Target, nitrate reductase from Leptospira: MGEDHTIKAHQHGWNSVAKIKLSDGFPFHPKLSSWFSDYSKIPASTEIEVLEVSCGEASCPTEETLFVWEESGFGRREFRISRKKEKISKMDMDLSWKKFSS

Starting nanobody, numbered sequentially: QVQLVESGGGLVQAGGSLRLSCTASGRTFSDLIMAWFRQAPGKEREFLATVLGDDSDTYYMDSVKGRFTISRDKGKNTVYLQMDSLKPEDTAVYYCTAVTSGRGSRLYWGQGTQVTVSS

The two are predicted to dock like this:
Amino acid sequence: MGEDHTIKAHQHGWNSVAKIKLSDGFPFHPKLSSWFSDYSKIPASTEIEVLEVSCGEASCPTEETLFVWEESGFGRREFRISRKKEKISKMDMDLSWKKFSS
Amino acid sequence: QVQLVESGGGLVQAGGSLRLSCTASGRTFSDLIMAWFRQAPGKEREFLATVLGDDSDTYYMDSVKGRFTISRDKGKNTVYLQMDSLKPEDTAVYYCTAVTSGRGSRLYWGQGTQVTVSS
């Protein structure tokens, strides 16, 4: 995981925002936990790490959110959405989940 | 990097009111997202309300909608939770949270403030 956040040309790391129990909800996006639960069907007690792109370069405008959790039978799961955490739309969620689950 | 200080907790009789406040200090953030959680003894932590952006874009969980009001000082890093019609079931430690956007984004938690509602 992106512990070393040294940025190289056309590369960037991940900044850990929080580890959030799904049942607690996401304080930056009040609807997201409901959507996440509906799609994933994981236990409400699951701890999800939320990460964002860590890029300090003005020429690196990538806005992505990564969700990481441990799931019984699958191990570490990584779900990526090309949107800032607080701006994720239902459509962003639908499209990203379709790619993730396919 | 950001410190959150809650105040306003205490003991109140059922039906009463309390106003909690929480100030984020450290560096100034124009896009700070602030929210309230609570945790009652023996129960899971529970999200209550958030204010997104200025003080007009608010969201509440059904358990507190109509009784609690989240608000924010104009242009400041202070959030309030007005709690009316308090019930013994509202007894909990109330936590303020803040999250930033952009550089160094992370979720910050306050130390919590105790609210006790006696019957």
């Amino acid at each position: 995981m992106g512990e070393d956040h040294t940025i190289k040309a056309h590369q960037h790391g991940w900044n850990s925002v929080a580890k959030i129990k799904l049942s607690d909800g996401f304080p930056f996006h009040p609807k997201l936990s409901s959507w996440f639960s509906d799609y994933s069907k994981i236990p409400a007690s699951t701890e999800i790490e939320v990460l964002e792109v860590s890029c300090g370069e003005a020429s690196c405008p990538t806005e992505e959110t990564l969700f990481v959790w441990e799931e019984s039978g699958f191990g570490r799961r990584e779900f990526r959405i090309s949107r800032k955490k607080e701006k994720i739309s239902k459509m962003d969620m639908d499209l990203s989940w379709k790619k993730f689950s396919s | 990097q950001v410190q959150l200080v809650e105040s306003g907790g205490g003991l109140v009789q059922a039906g009463g009111s309390l106003r909690l406040s929480c100030t984020a200090s450290g560096r100034t953030f124009s896009d700070l997202i602030m929210a309230w959680f609570r945790q009652a003894p023996g129960k899971e932590r529970e999200f209550l309300a958030t204010v997104l952006g200025d003080d007009s874009d608010t969201y509440y969980m059904d358990s507190v909608k109509g009784r609690f009001t989240i608000s924010r000082d104009k242009g400041k890093n202070t959030v309030y939770l007005q709690m009316d019609s308090l019930k013994p079931e509202d007894t909990a430690v109330y936590y303020c949270t803040a999250v930033t956007s952009g550089r160094g984004s992370r979720l910050y938690w306050g130390q919590g403030t105790q609210v006790t509602v006696s019957s």

All structures and binding outcomes here are computed predictions, not measurements.

## Design 1

The nanobody receives Y59M, G104A and R106Y. In CDR2, Y59 packs against target P30; in CDR3, G104 grazes target N15, and R106 grazes S16 and V17. The result is a large predicted loss, with no reliable binding mode. Methionine may replace a flat ring against proline poorly, but the swaps cannot be separated.

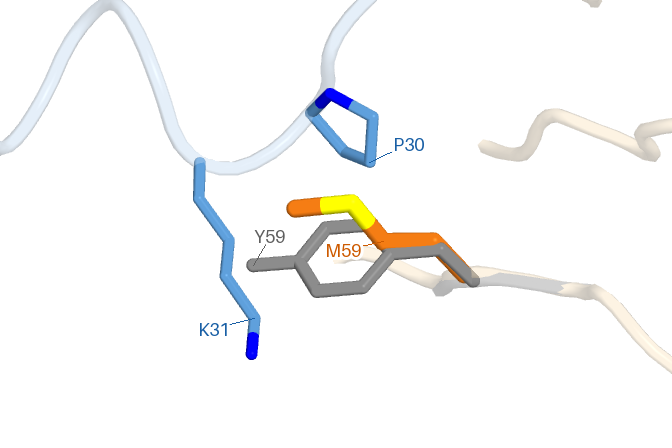
Y59M near target P30 and K31, with the old side chain gray, the new one orange and target residues blue. Only one of the repeated predictions is pictured each time, with dashes for its possible hydrogen bonds; only those that persist from model to model count as bonds in the text.

## Design 2

I33V shortens a CDR1 side chain resting on target F28 and E86, while T97N alters a CDR3 residue just reaching P27. This design badly underperforms in silico and cannot be placed confidently. Less nonpolar surface against the target's rings is a possible cause.

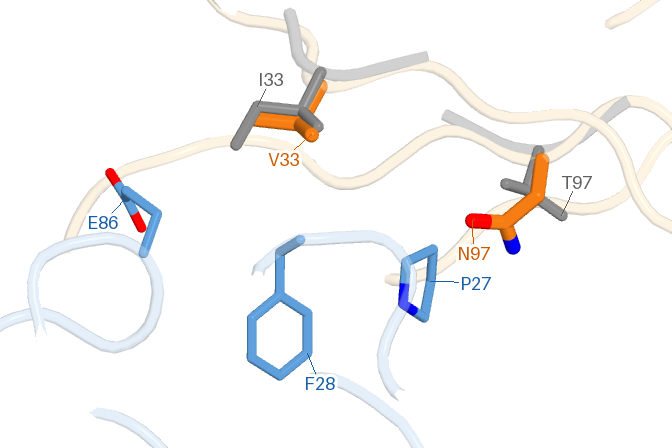
I33V and T97N with target P27, F28 and E86.

## Design 3

CDR3 takes T100F, S105R and R106Y. The T100 backbone hydrogen-bonds to target K85, S105 bonds to N15 (through backbone), E52 and K85, and R106 brushes S16 and V17. The modelled interaction gets much weaker, and no dependable pose emerges. Arginine may be too long for the serine's site, and brings positive charge near K85.

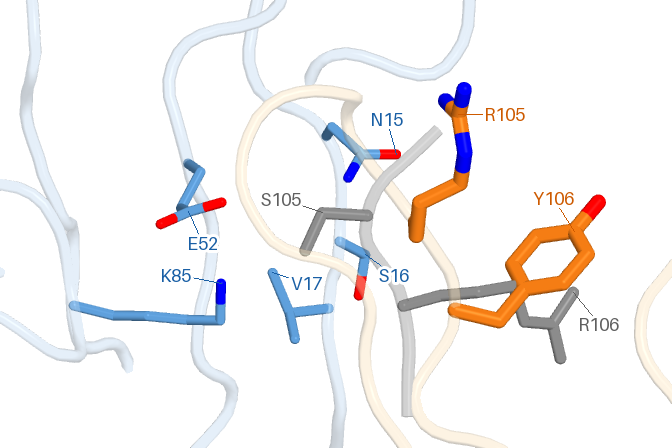
S105R and R106Y with target N15, S16, V17, E52 and K85.

## Design 4

V99I enlarges a CDR3 residue lying against target K85, and G104E adds an acid beside N15. The design is far inferior by the score. Its placement is uncertain, so contacts offer no explanation.

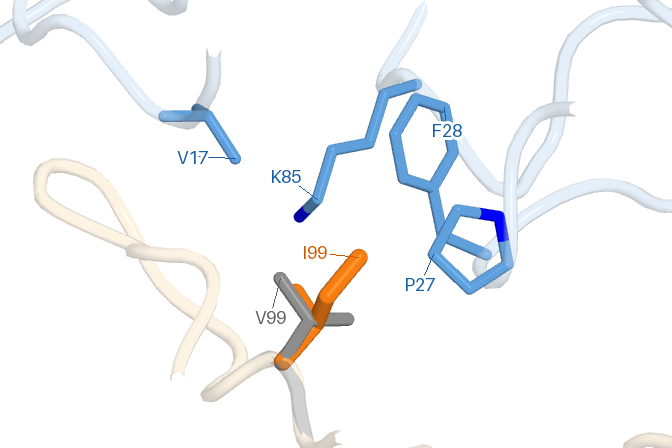
V99I with target V17, P27, F28 and K85.

## Design 5

Y59N replaces the ring on target P30, and S105W replaces the serine bonded to N15, E52 and K85. This is expected to be a much weaker binder, with no settled pose. Asparagine offers proline little packing surface, and tryptophan may crowd a polar site.

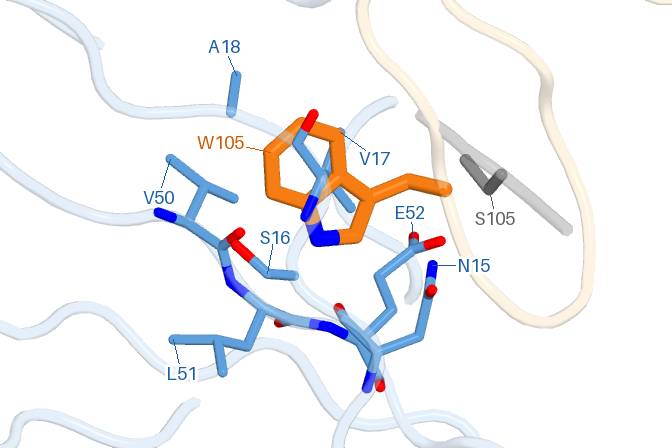
S105W with target N15, S16, V17, A18, V50, L51 and E52.

## Design 6

I33W enlarges the side chain on target F28 and E86; R106G removes one that skims S16 and V17. A large predicted loss follows, without a credible pose. The indole may not fit, or glycine may loosen CDR3. The starting nanobody remains the baseline.

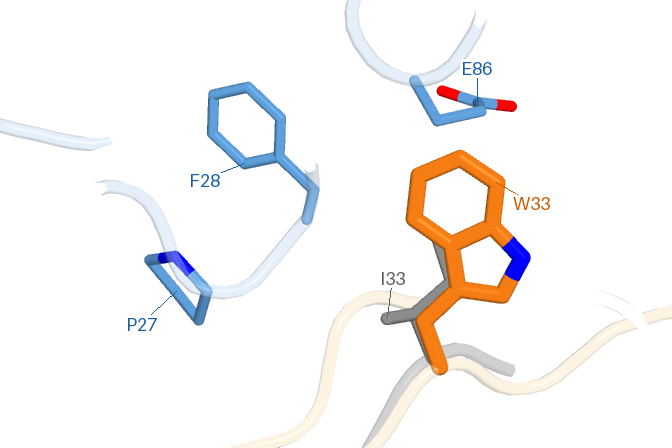
I33W with target P27, F28 and E86.

## Design 7

In CDR3, S101T adds a methyl group to a residue hydrogen-bonded to target E86, and G104D places an acid at the light contact with N15. The design outperforms the baseline in silico, and both swaps carry forward.

T101 now only grazes E86, and D104 only grazes N15. The nanobody also loses a hydrogen bond from T50 to the target P27 backbone, and V99's packing on K85. These contacts do not explain the gain, though both swaps could stiffen the loop.

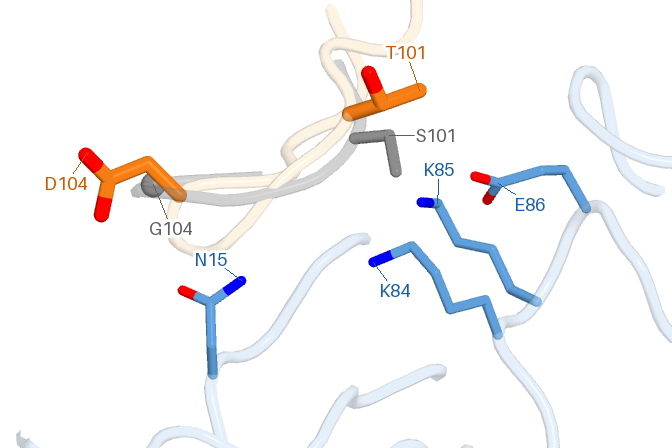
S101T and G104D with target N15, K84, K85 and E86.

## Design 8

The swaps are T50D, R103S and D104E. CDR2's T50 sits against target P30, R103 skims the C55–A58 stretch, and D104 skims N15. The modelled interaction becomes far weaker. The nanobody adopts a different pose, with D50 near the like charge of target D94 and neither S103 nor E104 holding a contact. An acid may be unwelcome against the original proline-bearing patch.

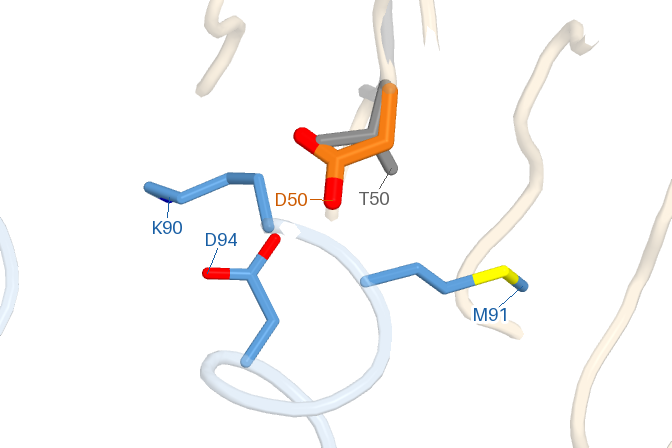
T50D with target K90, M91 and D94.

## Design 9

L52Y puts a ring on a CDR2 position that lightly touches target F28 and P30, while T100S trims a residue grazing K85. By the score this is far inferior, and no pose is trustworthy. Losing threonine's branch might relax CDR3, but neither swap is isolated.

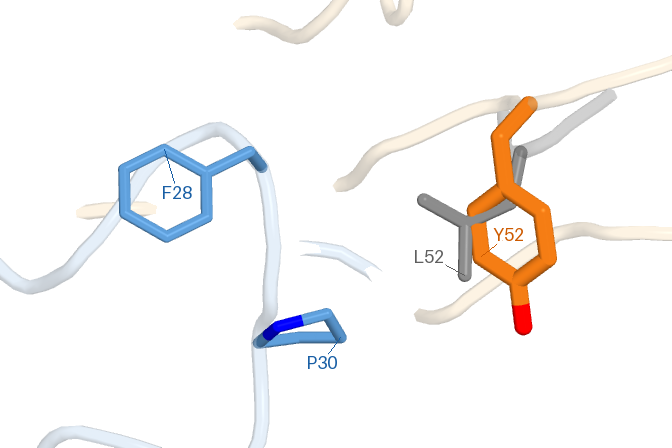
L52Y with target F28 and P30.

## Design 10

L52Y, at the edge of target F28 and P30, is paired with T28S, at a CDR1 position without lasting target contact. The pair underperforms heavily in silico, leaving the pose unresolved. Since position 28 lies off the interface, tyrosine alone seems unlikely to help this baseline.

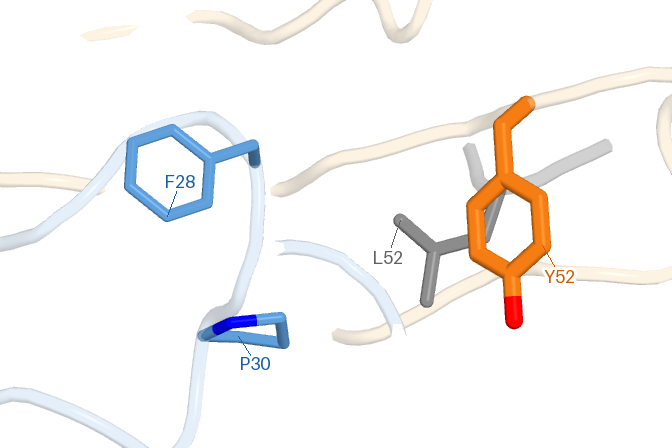
L52Y beside target F28 and P30.

## Design 11

Y59H shrinks the ring now lying on target P30 and K31. S105N changes a residue that packs against V17 and bonds to N15 (through backbone) and K85. Predicted binding suffers a large loss, with no convincing pose. Even these milder replacements may disturb closely fitted sites. Design 7 remains the baseline.

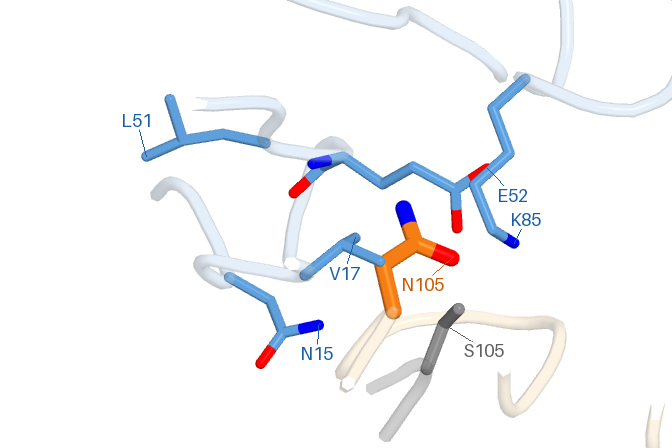
S105N with target N15, V17, L51, E52 and K85.

## Design 12

This design combines L52Y, G53P and D104N. L52 brushes target F28 and P30, G53 has no stable contact, and D104 brushes N15. It is expected to be a much stronger binder, and becomes the baseline with all three swaps.

Y52 packs against target F28 and hydrogen-bonds to its backbone, using both ring and polar character. P53 stays off the target, and N104 grazes N15 and S54. Nanobody A35 regains packing on P27, T50 trades P30 packing for its bond to the P27 backbone, and the T100 backbone bonds to K85 again. Given designs 9 and 10, tyrosine probably needs context: proline may shape CDR2 to present it, although D104N could also contribute.

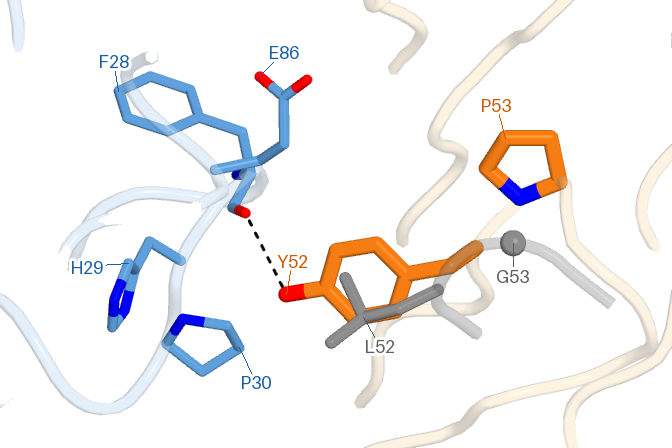
L52Y and G53P with target F28, H29, P30 and E86.

## Design 13

Y52L, T101S and N104G restore three starting residues. Y52 holds target F28, T101 packs on E86 and bonds through its backbone to K84, and N104 skims N15 and S54. The modelled interaction weakens sharply, and the pose becomes unreliable. Only P53 now differs from the start, so proline alone does not account for the earlier gain.

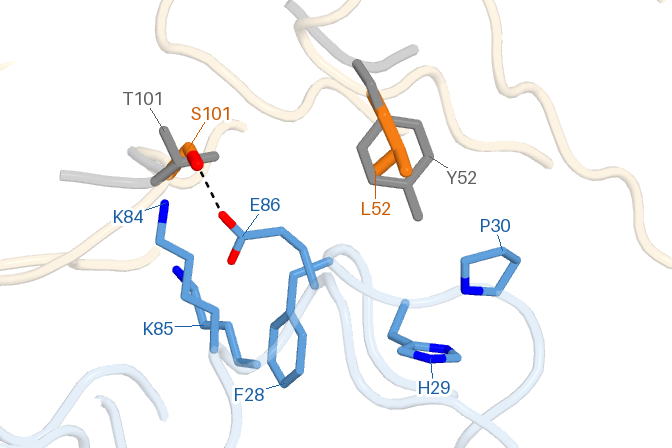
Y52L and T101S with target F28, H29, P30, K84, K85 and E86.

## Design 14

Y52I removes the ring bonded to target F28. G102R and R103K alter CDR3 residues that graze E52 and C55–A58, respectively. The design ranks far inferior by the score.

I52 loses steady contact, R102 still only brushes target E52, and K103 skims C55 and C60. Framework E44 exchanges its salt bridge with target K21 for a hydrogen bond to S23, while T50 regains P30 and S105 bonds to E52. These additions apparently cannot offset the lost contacts.

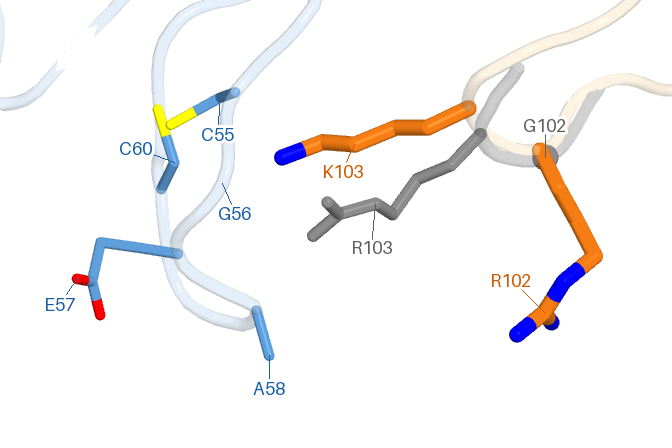
R103K and G102R with target C55, G56, E57, A58 and C60.

## Design 15

Y52R and T101K put positive charges in place of the tyrosine on target F28 and the threonine against K84 and E86. The outcome is a large predicted loss, with no confident placement. Although target E86 could pair with a base, flexible chains may fit less well, and nearby lysines may repel them.

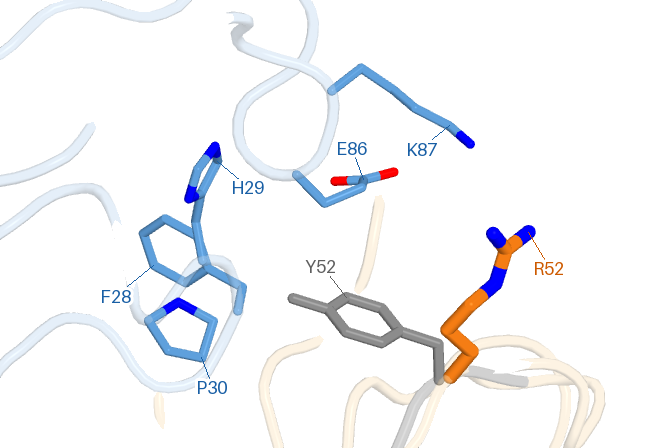
Y52R with target F28, H29, P30, E86 and K87.

## Design 16

A35L and T50L enlarge two small residues at target P27: CDR1's A35 packs against it and T50 bonds to its backbone. R103Q neutralizes the residue skimming C55–A58. This design greatly underperforms in silico and lacks a dependable pose. Leucines may crowd P27, and L50 has no hydroxyl to bond with.

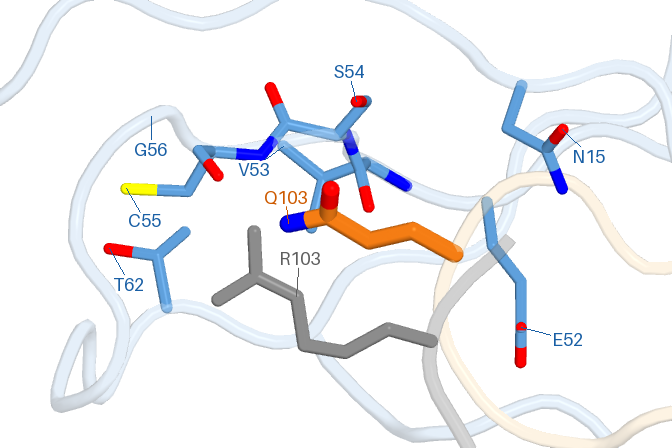
R103Q with target N15, E52, V53, S54, C55, G56 and T62.

## Final design

Design 12 is the best overall, carrying L52Y, G53P, S101T and G104N. It is far superior to the start by the score, though its predicted interface is only moderately confident.

Final sequence: QVQLVESGGGLVQAGGSLRLSCTASGRTFSDLIMAWFRQAPGKEREFLATVYPDDSDTYYMDSVKGRFTISRDKGKNTVYLQMDSLKPEDTAVYYCTAVTTGRNSRLYWGQGTQVTVSS

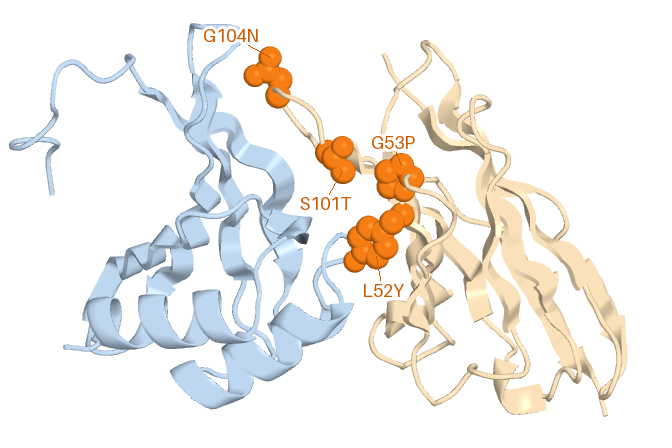
The final complex, with the target pale blue, the nanobody pale orange and changed side chains as orange spheres.

## What the predictions favor

The predictions favor covering target P27, F28 and P30 with nonpolar and aromatic side chains: nanobody I33, F37, F47, Y59 and V99, with small A35 and T50 against P27. Y52 adds packing and a hydrogen bond at F28, but is favored only in the company of P53 and N104.

In CDR3, the models favor compact polar residues at 100, 101 and 105, whose backbones bond to target K85, K84 and N15, while L107 pairs backbones with V17 and packs on A18 and P27. Framework E44 and R45 supply charges complementary to target K21 and D24.

Disfavored designs include those with bulk at 35, 50 or 105, an acid at 50, a resized residue 33, or replacements for Y52 or Y59. Every swap came with others, so these cautions are inferences about combinations.